The binder in this study, a nanobody, covers a mostly helical surface on a DNA-binding MarR family transcriptional regulator from Pseudonocardiaceae. Part of that surface is polar, lined with arginine, glutamate and amide side chains, and part is a greasier patch of aromatic and aliphatic residues.

The target sequence: MKPIGYYLKHLDTLINQSFDRALSDTDLTRRHWQLLNEARNGTLPDDPLVPDLVNRGWVAEGTLTPAGEAAFAATQTRVDTVRTALMGDLTVEEYTATVATLAKMAANLEKAHS

The starting nanobody: QVQLVESGGGLVQPGGSLRLSCAASGFTFSKFEMNWVRQPPGKGLEWVSDINAKGNSTTYADSVEGRFTIIRDNDKKMVYLQMTSLKTEDTAVYYCARGFGGGGGSDYLGPFEYEGQGTQVTVSS

Structure prediction before any mutation:
Amino acid sequence: MKPIGYYLKHLDTLINQSFDRALSDTDLTRRHWQLLNEARNGTLPDDPLVPDLVNRGWVAEGTLTPAGEAAFAATQTRVDTVRTALMGDLTVEEYTATVATLAKMAANLEKAHS
Amino acid sequence: QVQLVESGGGLVQPGGSLRLSCAASGFTFSKFEMNWVRQPPGKGLEWVSDINAKGNSTTYADSVEGRFTIIRDNDKKMVYLQMTSLKTEDTAVYYCARGFGGGGGSDYLGPFEYEGQGTQVTVSS
Repeated sequence: MKPIGYYLKHLDTLINQSFDRALSDTDLTRRHWQLLNEARNGTLPDDPLVPDLVNRGWVAEGTLTPAGEAAFAATQTRVDTVRTALMGDLTVEEYTATVATLAKMAANLEKAHS
Repeated sequence: QVQLVESGGGLVQPGGSLRLSCAASGFTFSKFEMNWVRQPPGKGLEWVSDINAKGNSTTYADSVEGRFTIIRDNDKKMVYLQMTSLKTEDTAVYYCARGFGGGGGSDYLGPFEYEGQGTQVTVSS
């Protein structure tokens, strides 16, 4: 069993690679997906890729257009393959416990830094 | 602690209707996208539908589009799944799940959170 830092870095690398593969026949990236989620929820940040989303007709005034909603749905379908691969035969309990533990660790370090 | 409690499942005939409910507590419900997922007998989890934090953007799996409607009530901290034209293939345990929490450029990739036991839907003639 390797230490936590190995798994955190390795898993992040693998998730990035899985996004690249899921989006490989598109010109979209993991960052495009993140920004589509932000736009869908009205929390779109300043980002160098926002003009690209606007030029595609997917974003207007910080939120998704009807074309953006369609692009979100199509991209979501592709991203779901990453979720399926990541989950494998993990149980909901295993996943939920893992995330809860990681969240506690992050909160502990945030508290220690303040 | 985050809690999601599903209810409203039951036995229905093909072509019937059913409305599932999910009561949420322990988090700022209005900041999170919500999802329905299901697990058919002997199969893995299958995503069904999601709804954004405001409730004005929804998506559906191809297998349920046109038949199911996801709705949320942020004041009551509730998510619903209105199911119509039910098929035997819809037989599963249904779970509601918390999704993307908005803000800050967070990566929305992770598997869904599932709390509680789910609710059984059985579509049988």

Every complex described here is a computed model, and every binding outcome is predicted from such models rather than measured. Residues are numbered sequentially along each chain, not by an antibody scheme.

At the start, binder Glu33 in CDR1 joins Asp50, Asn52 and Ser57 in CDR2 around the target's Arg40. Farther along the binder, a long glycine-rich loop pairs Asp107 with target Arg30 and lays Leu109 and Pro111 on the greasy patch. Each round alters the running best, initially this starting design.

## Round 1: L109E

L109E leaves computed binding about unchanged, and it is not kept. Binder Leu109 rests against the target's Phe19 and Val82, nonpolar neighbors that would seem poor company for a carboxylate. The variant cannot be placed reliably on the target, so contacts do not explain the neutral result.

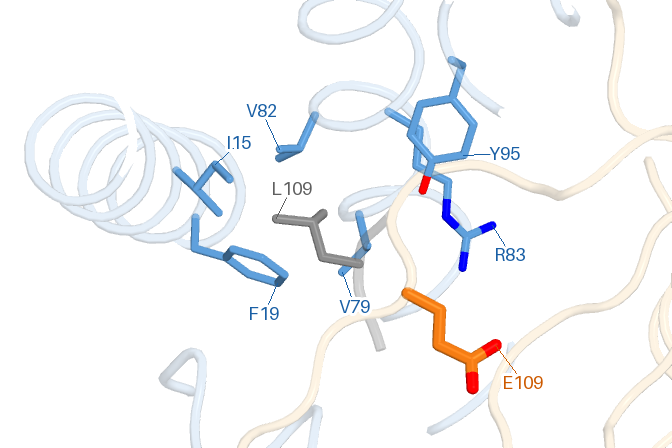
L109E laid onto the earlier design's pose near target Phe19, Val82 and Arg83, with the old side chain gray, the new one orange and target residues blue. These views use one predicted model apiece and draw its polar contacts as dashes; only those that persist from model to model count as bonds in the text.

## Round 2: S57W

With S57W, computed binding goes down. The binder's small Ser57 hydrogen-bonds to target Arg40 and Glu69, while the tryptophan variant has no dependable modeled position. A bulky indole probably cannot fit this polar spot or stand in for the hydroxyl. Serine stays.

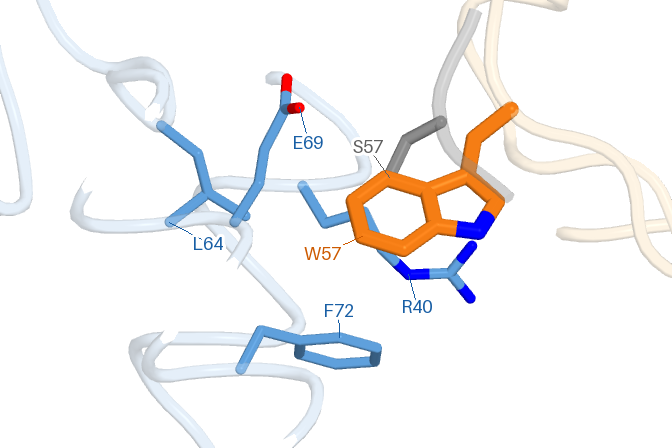
S57W beside target Arg40, Leu64, Glu69 and Phe72.

## Round 3: A53L/F112Y

The pair A53L/F112Y brings a predicted gain and becomes the running best. In CDR2, Leu53 keeps alanine's backbone hydrogen bond to target Asn41 and adds packing against that residue. In the long loop, Phe112 leans on target Arg83, whereas Tyr112 only grazes target Val92 in this model. Because the substitutions arrive together, this round cannot divide the credit.

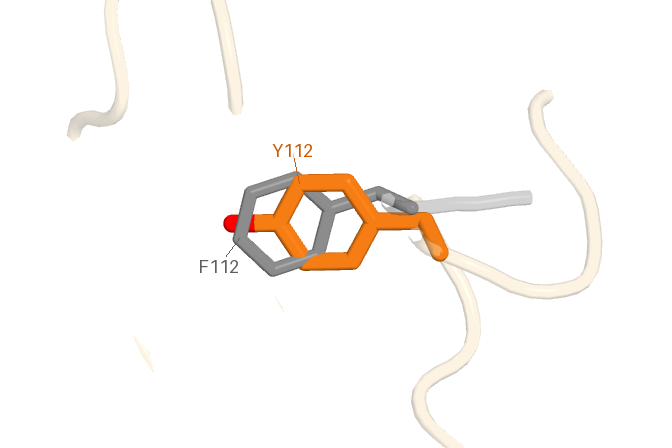
F112Y, with the old binder laid onto the new pose and no target residue close enough to draw.

## Round 4: E33R

E33R produces a large predicted loss and is dropped. Binder Glu33 forms a salt bridge with target Arg40 and a hydrogen bond with Asn41 beside it. The variant yields no trustworthy complex, but a likely cause is that a positive charge now faces the target's arginine, turning attraction into repulsion.

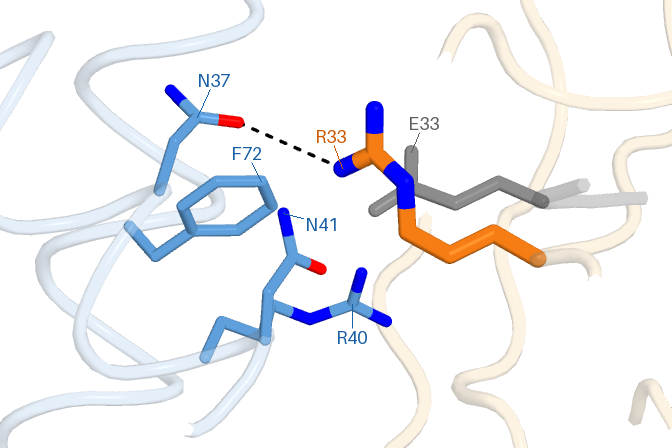
E33R near target Asn37, Arg40, Asn41 and Phe72.

## Round 5: S57D/G110E

Computed binding falls sharply with S57D/G110E, so neither substitution is kept. In the running best, Ser57 bonds to target Arg40 and Glu69, and the backbone of Gly110 bonds to target Arg83. How the variant sits is uncertain. The new aspartate may be repelled by target Glu69, or the loop may have no room for a side chain at 110, or both.

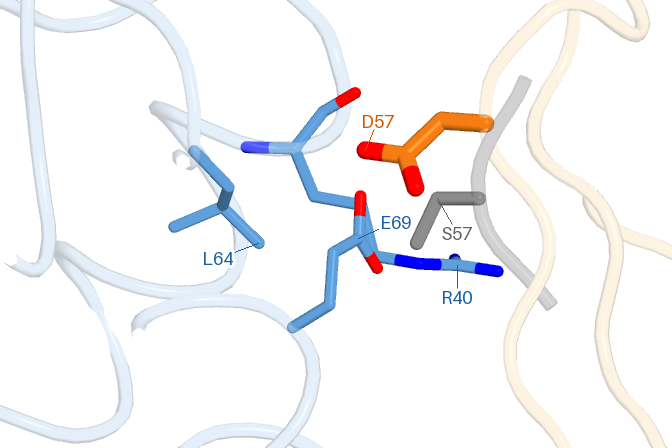
S57D with target Arg40, Leu64 and Glu69.

## Round 6: S106G

S106G gives a predicted gain and joins the running best. Binder Ser106 has no consistent contact with the target, and the glycine replacing it merely brushes target Gln34 and Glu38. Direct contacts explain little here. Glycine allows backbone angles that other residues resist, which may help the loop settle against the helix.

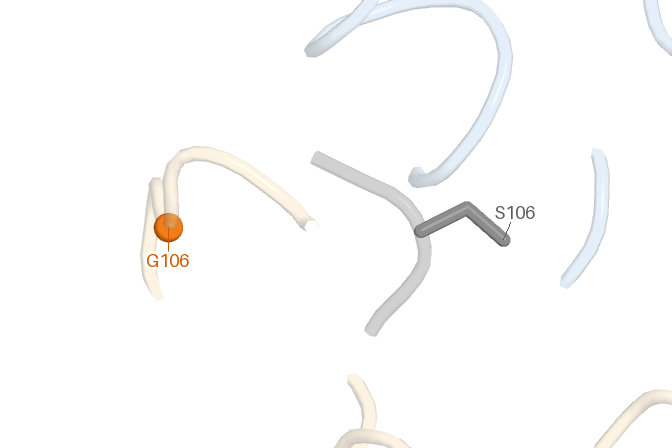
S106G, with the old binder laid onto the new pose and no target residue within drawing distance.

## Round 7: E113L

Computed binding goes up sharply with E113L, which is carried forward. Glutamate and leucine alike make only glancing contact with target Val92 and Thr96, so the visible differences lie elsewhere in the loop. Binder Gly103 gains backbone hydrogen bonds to target Glu38 and Thr43, and binder Asp107 now meets target Phe19. Meanwhile, binder Tyr108 lets go of target Trp33 and Gln34.

Removing a charge at the edge of the greasy patch may let the loop seat differently, though the contacts at 113 do not account for so large a change.

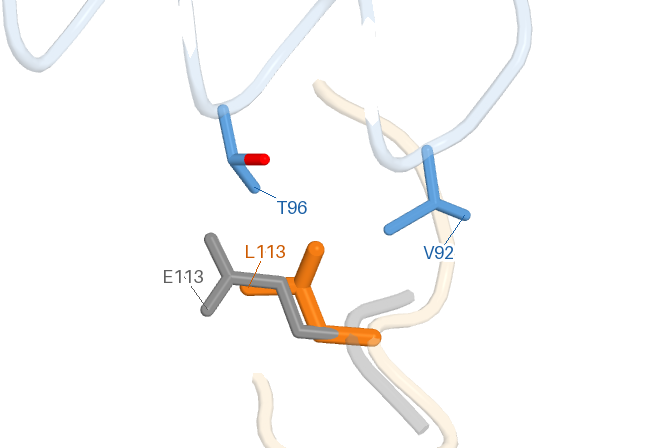
E113L next to target Val92 and Thr96.

## Round 8: D107S

D107S results in a predicted loss and is set aside. Binder Asp107 makes a salt bridge to target Arg30, hydrogen-bonds to Gln34, touches Phe19 and bonds through its backbone to Trp33. Serine only skims target Arg30 and Gln34, and the bonds from binder Gly103 disappear too. A short, neutral hydroxyl apparently cannot anchor the loop as the carboxylate does.

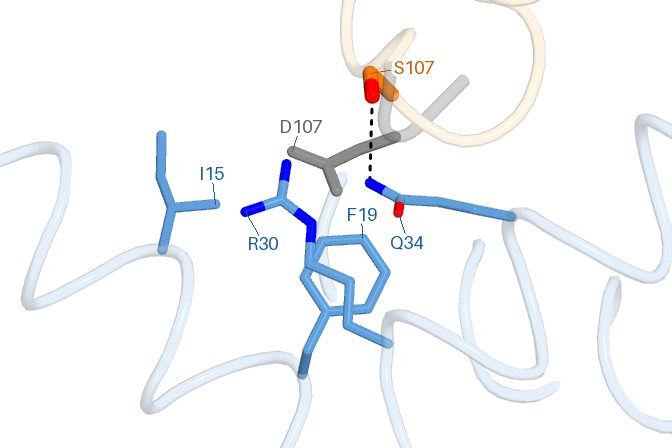
D107S among target Ile15, Phe19, Arg30 and Gln34.

## Round 9: T59Q

T59Q lowers computed binding, so threonine remains. From CDR2, Thr59 nestles against target Phe72, Ala73 and Gln76 and hydrogen-bonds to the last of these. Glutamine retains only the Phe72 contact, and binder Tyr112 loses the packing it has with target Arg83 in the running best. Threonine's compact pairing of methyl and hydroxyl seems to suit this helix face better than a long, flexible amide.

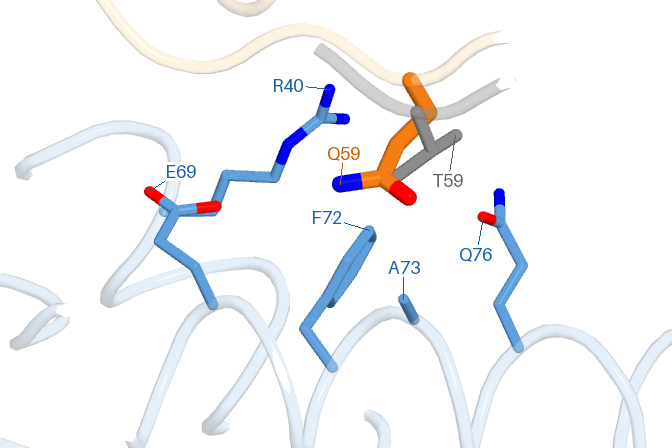
T59Q with target Phe72, Ala73 and Gln76.

## Round 10: D107Y

A large predicted loss follows D107Y, and the running best stands. Tyrosine finds a hydrogen bond to target Arg31 and lies against Gln34, but it gives up the salt bridge to Arg30. Binder Gly103 and Gly105 also lose their backbone bonds to the target. New contacts elsewhere, including binder Trp47 with target Gln76 and binder Leu109 with target Ile15, evidently do not compensate.

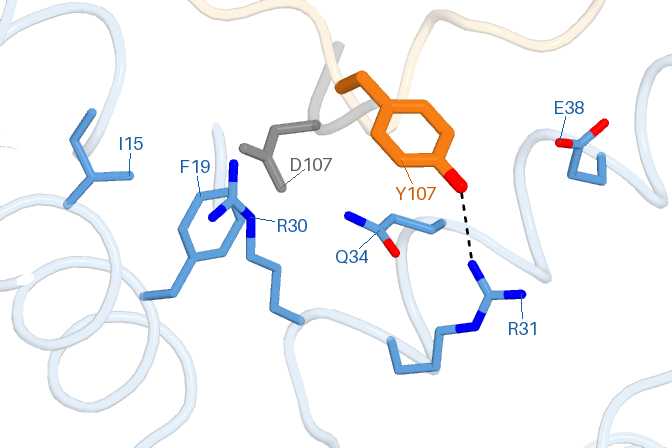
D107Y near target Arg30, Arg31, Gln34 and Glu38.

## Round 11: G106L

G106L sends computed binding far down and is discarded. Like glycine, leucine makes only faint contact with target Gln34. Around it, however, binder Gly103 and Gly105 lose their bonds to target Glu38, and Gly103 also releases target Thr43, while binder Tyr108 returns to target Trp33 and Gln34. A bulky residue here probably forces a less favorable loop shape.

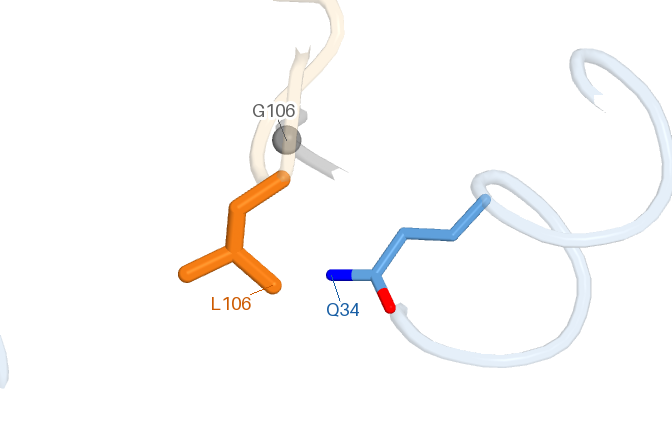
G106L beside target Gln34.

## Round 12: N52E/L53N

Together, N52E/L53N cause a large predicted loss, and CDR2 stays as it is. Binder Glu52 still touches target Arg40 but lacks asparagine's hydrogen bond to its backbone. Binder Asn53 hardly reaches target Asn41, where leucine provides both packing and a backbone bond. Either substitution could be responsible, but adding an acid near Arg40 is clearly no guarantee of a gain.

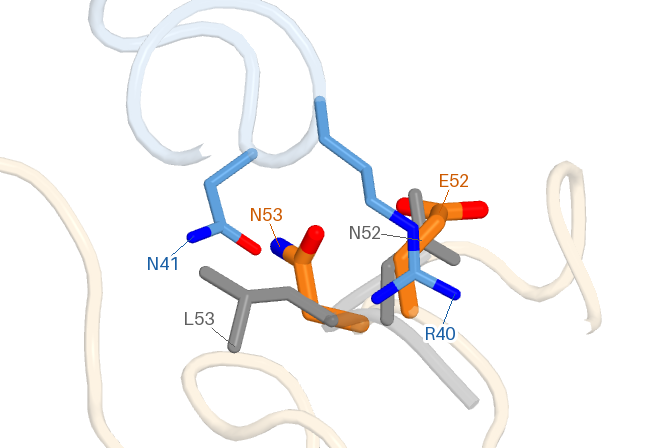
N52E/L53N with target Arg40 and Asn41.

## Round 13: D107V

Computed binding drops steeply with D107V, which is not adopted. Of aspartate's partners, valine keeps only target Gln34, and it can form no salt bridge to target Arg30. The backbone bonds of binder Gly103 and Gly105 go as well. Serine, tyrosine and valine all fall short at 107, which suggests that the negative charge matters and helps hold the neighboring glycines in place.

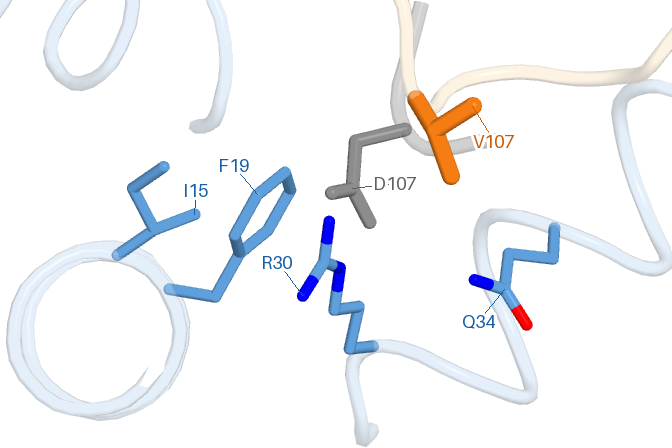
D107V among target Ile15, Phe19, Arg30 and Gln34.

## Round 14: L53D/Y108R

L53D/Y108R leads to a large predicted loss and is rejected. Binder Asp53 keeps little of leucine's hold on target Asn41. At 108, tyrosine lies on target Asn37 and hydrogen-bonds to Glu38. Arginine instead spreads across target Trp33, Asn37 and Phe72, bringing its charge close to Arg40. Binder Asp50 and Gly103 lose hydrogen bonds too. Repulsion is a plausible contributor, though it cannot be separated from the change at 53.

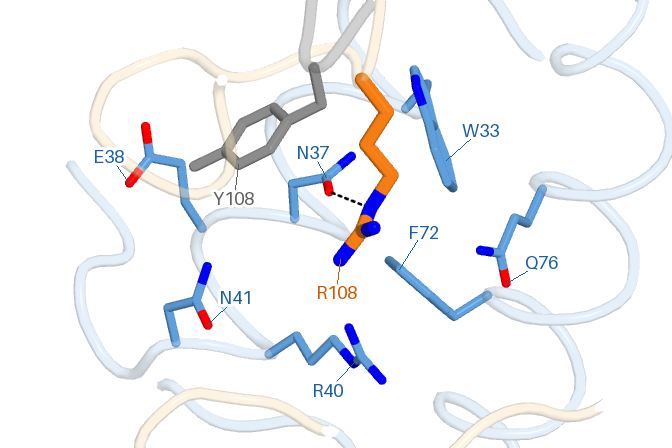
Y108R near target Trp33, Asn37, Glu38, Arg40 and Phe72.

## Round 15: P111A

P111A takes computed binding down by a wide margin, so proline stays. The ring of binder Pro111 sits against target Met87, Val92 and Tyr95, while alanine reaches only Tyr95. Binder Leu109 slips off target Leu86, and even binder Asp50 and Thr59 lose contacts. Proline likely supplies both nonpolar surface and a rigid backbone that positions its neighbors.

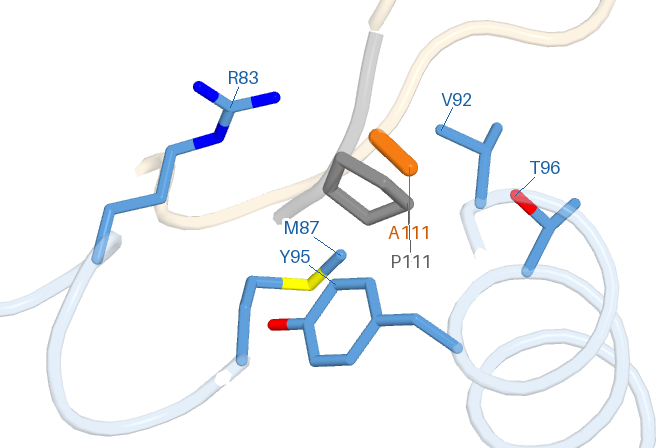
P111A with target Met87, Val92 and Tyr95.

## Round 16: F100K

F100K registers a predicted loss and is left behind. Binder Phe100 has only a light contact with target Tyr95, and lysine adds a hydrogen bond to target Asn37. However, binder Gly103 loses its bonds to target Glu38 and Thr43, and binder Asp107 loses its backbone bond to target Trp33. The new bond appears to come at the expense of the loop's overall fit.

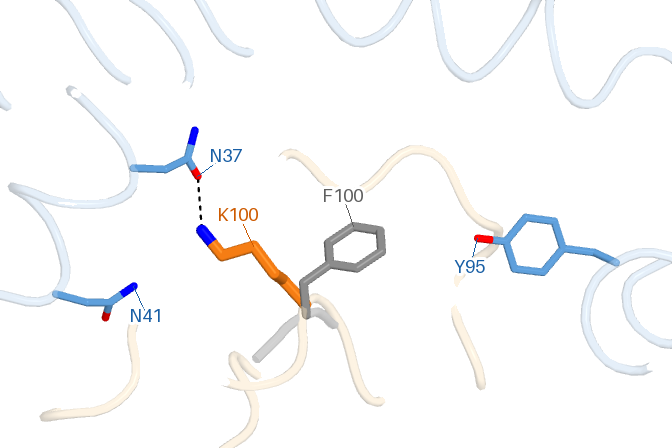
F100K near target Asn37, Asn41 and Tyr95.

## Round 17: Y112F

Y112F restores the starting residue, and computed binding goes down. In the running best, Tyr112 rests against target Arg83, whereas phenylalanine only grazes Arg83 and Val92. This isolates the hydroxyl as useful in the current design, although no hydrogen bond to the target explains why. Tyrosine is retained.

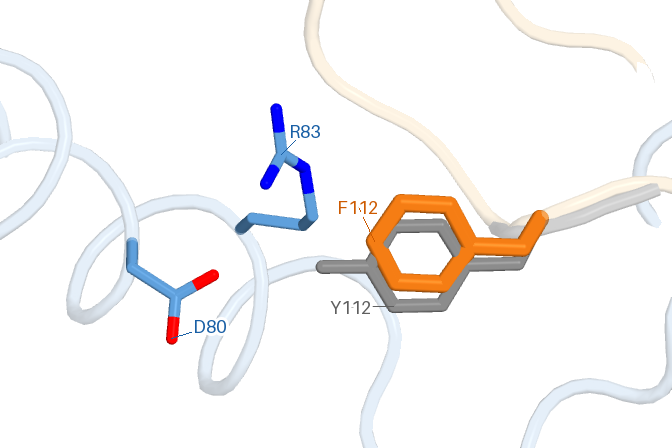
Y112F beside target Asp80 and Arg83.

## Round 18: G110N

The outcome of G110N is a predicted loss, and glycine stays. Neither residue makes more than slight contact around target Arg83. The flanking binder residues do change, as Leu109 parts from target Leu86 and Pro111 from target Met87. New backbone bonds from binder Gly106 and Tyr108 do not offset this, so glycine probably serves to let its neighbors reach the greasy patch.

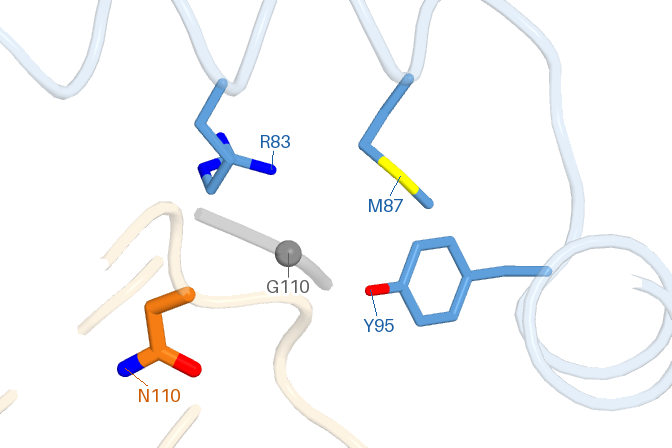
G110N with target Arg83, Met87 and Tyr95.

## Round 19: G103D/Y108F

With G103D/Y108F, computed binding declines, and the pair is not kept. Binder Asp103 makes no lasting contact, where glycine bonds to target Glu38 and Thr43. Binder Phe108 has no hydroxyl to offer target Glu38 and trades target Asn37 for Arg83. Both substitutions remove hydrogen bonds, so neither can be singled out.

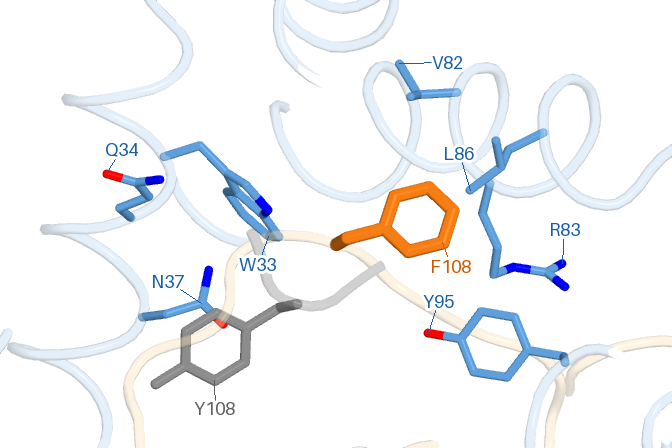
Y108F among target Trp33, Gln34, Asn37 and Arg83.

## The resulting design

The best design overall carries A53L/S106G/F112Y/E113L. It shows a large predicted gain over the start, and its interface is modeled with confidence.

Its sequence: QVQLVESGGGLVQPGGSLRLSCAASGFTFSKFEMNWVRQPPGKGLEWVSDINLKGNSTTYADSVEGRFTIIRDNDKKMVYLQMTSLKTEDTAVYYCARGFGGGGGGDYLGPYLYEGQGTQVTVSS

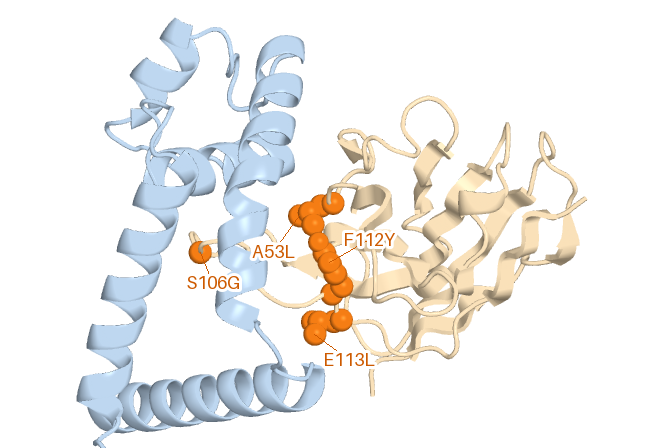
The whole final complex, with the target pale blue, the binder pale orange and the side chains that differ from the start as orange spheres.

## What this target wants from a binder

Around target Arg40 and Asn41, the predictions favor acids at binder positions 33 and 50, supported by the compact polar residues Asn52 and Ser57. Binder Thr59 suits the adjacent helix at target Gln76. Binder Leu53 adds packing, though its contribution is never tested alone.

In the long loop, they favor aspartate at 107, facing target Arg30, and glycines at 103, 105 and 106, which seem to let the backbone approach target Glu38. Binder Tyr108 bonds to the same glutamate. Over the greasy patch, the preferred binder residues are Gly110, Pro111 and Tyr112, with leucine rather than glutamate at 113. Binder Leu109 also covers this patch, although its one substitution does not show that leucine is required.

The predictions argue against positive charge near target Arg40, bulk at binder positions 57, 106 or 110, and removal of the charge at 107 or the ring at 111. They also disfavor substitutions that add a local contact while costing the loop its backbone hydrogen bonds to the target.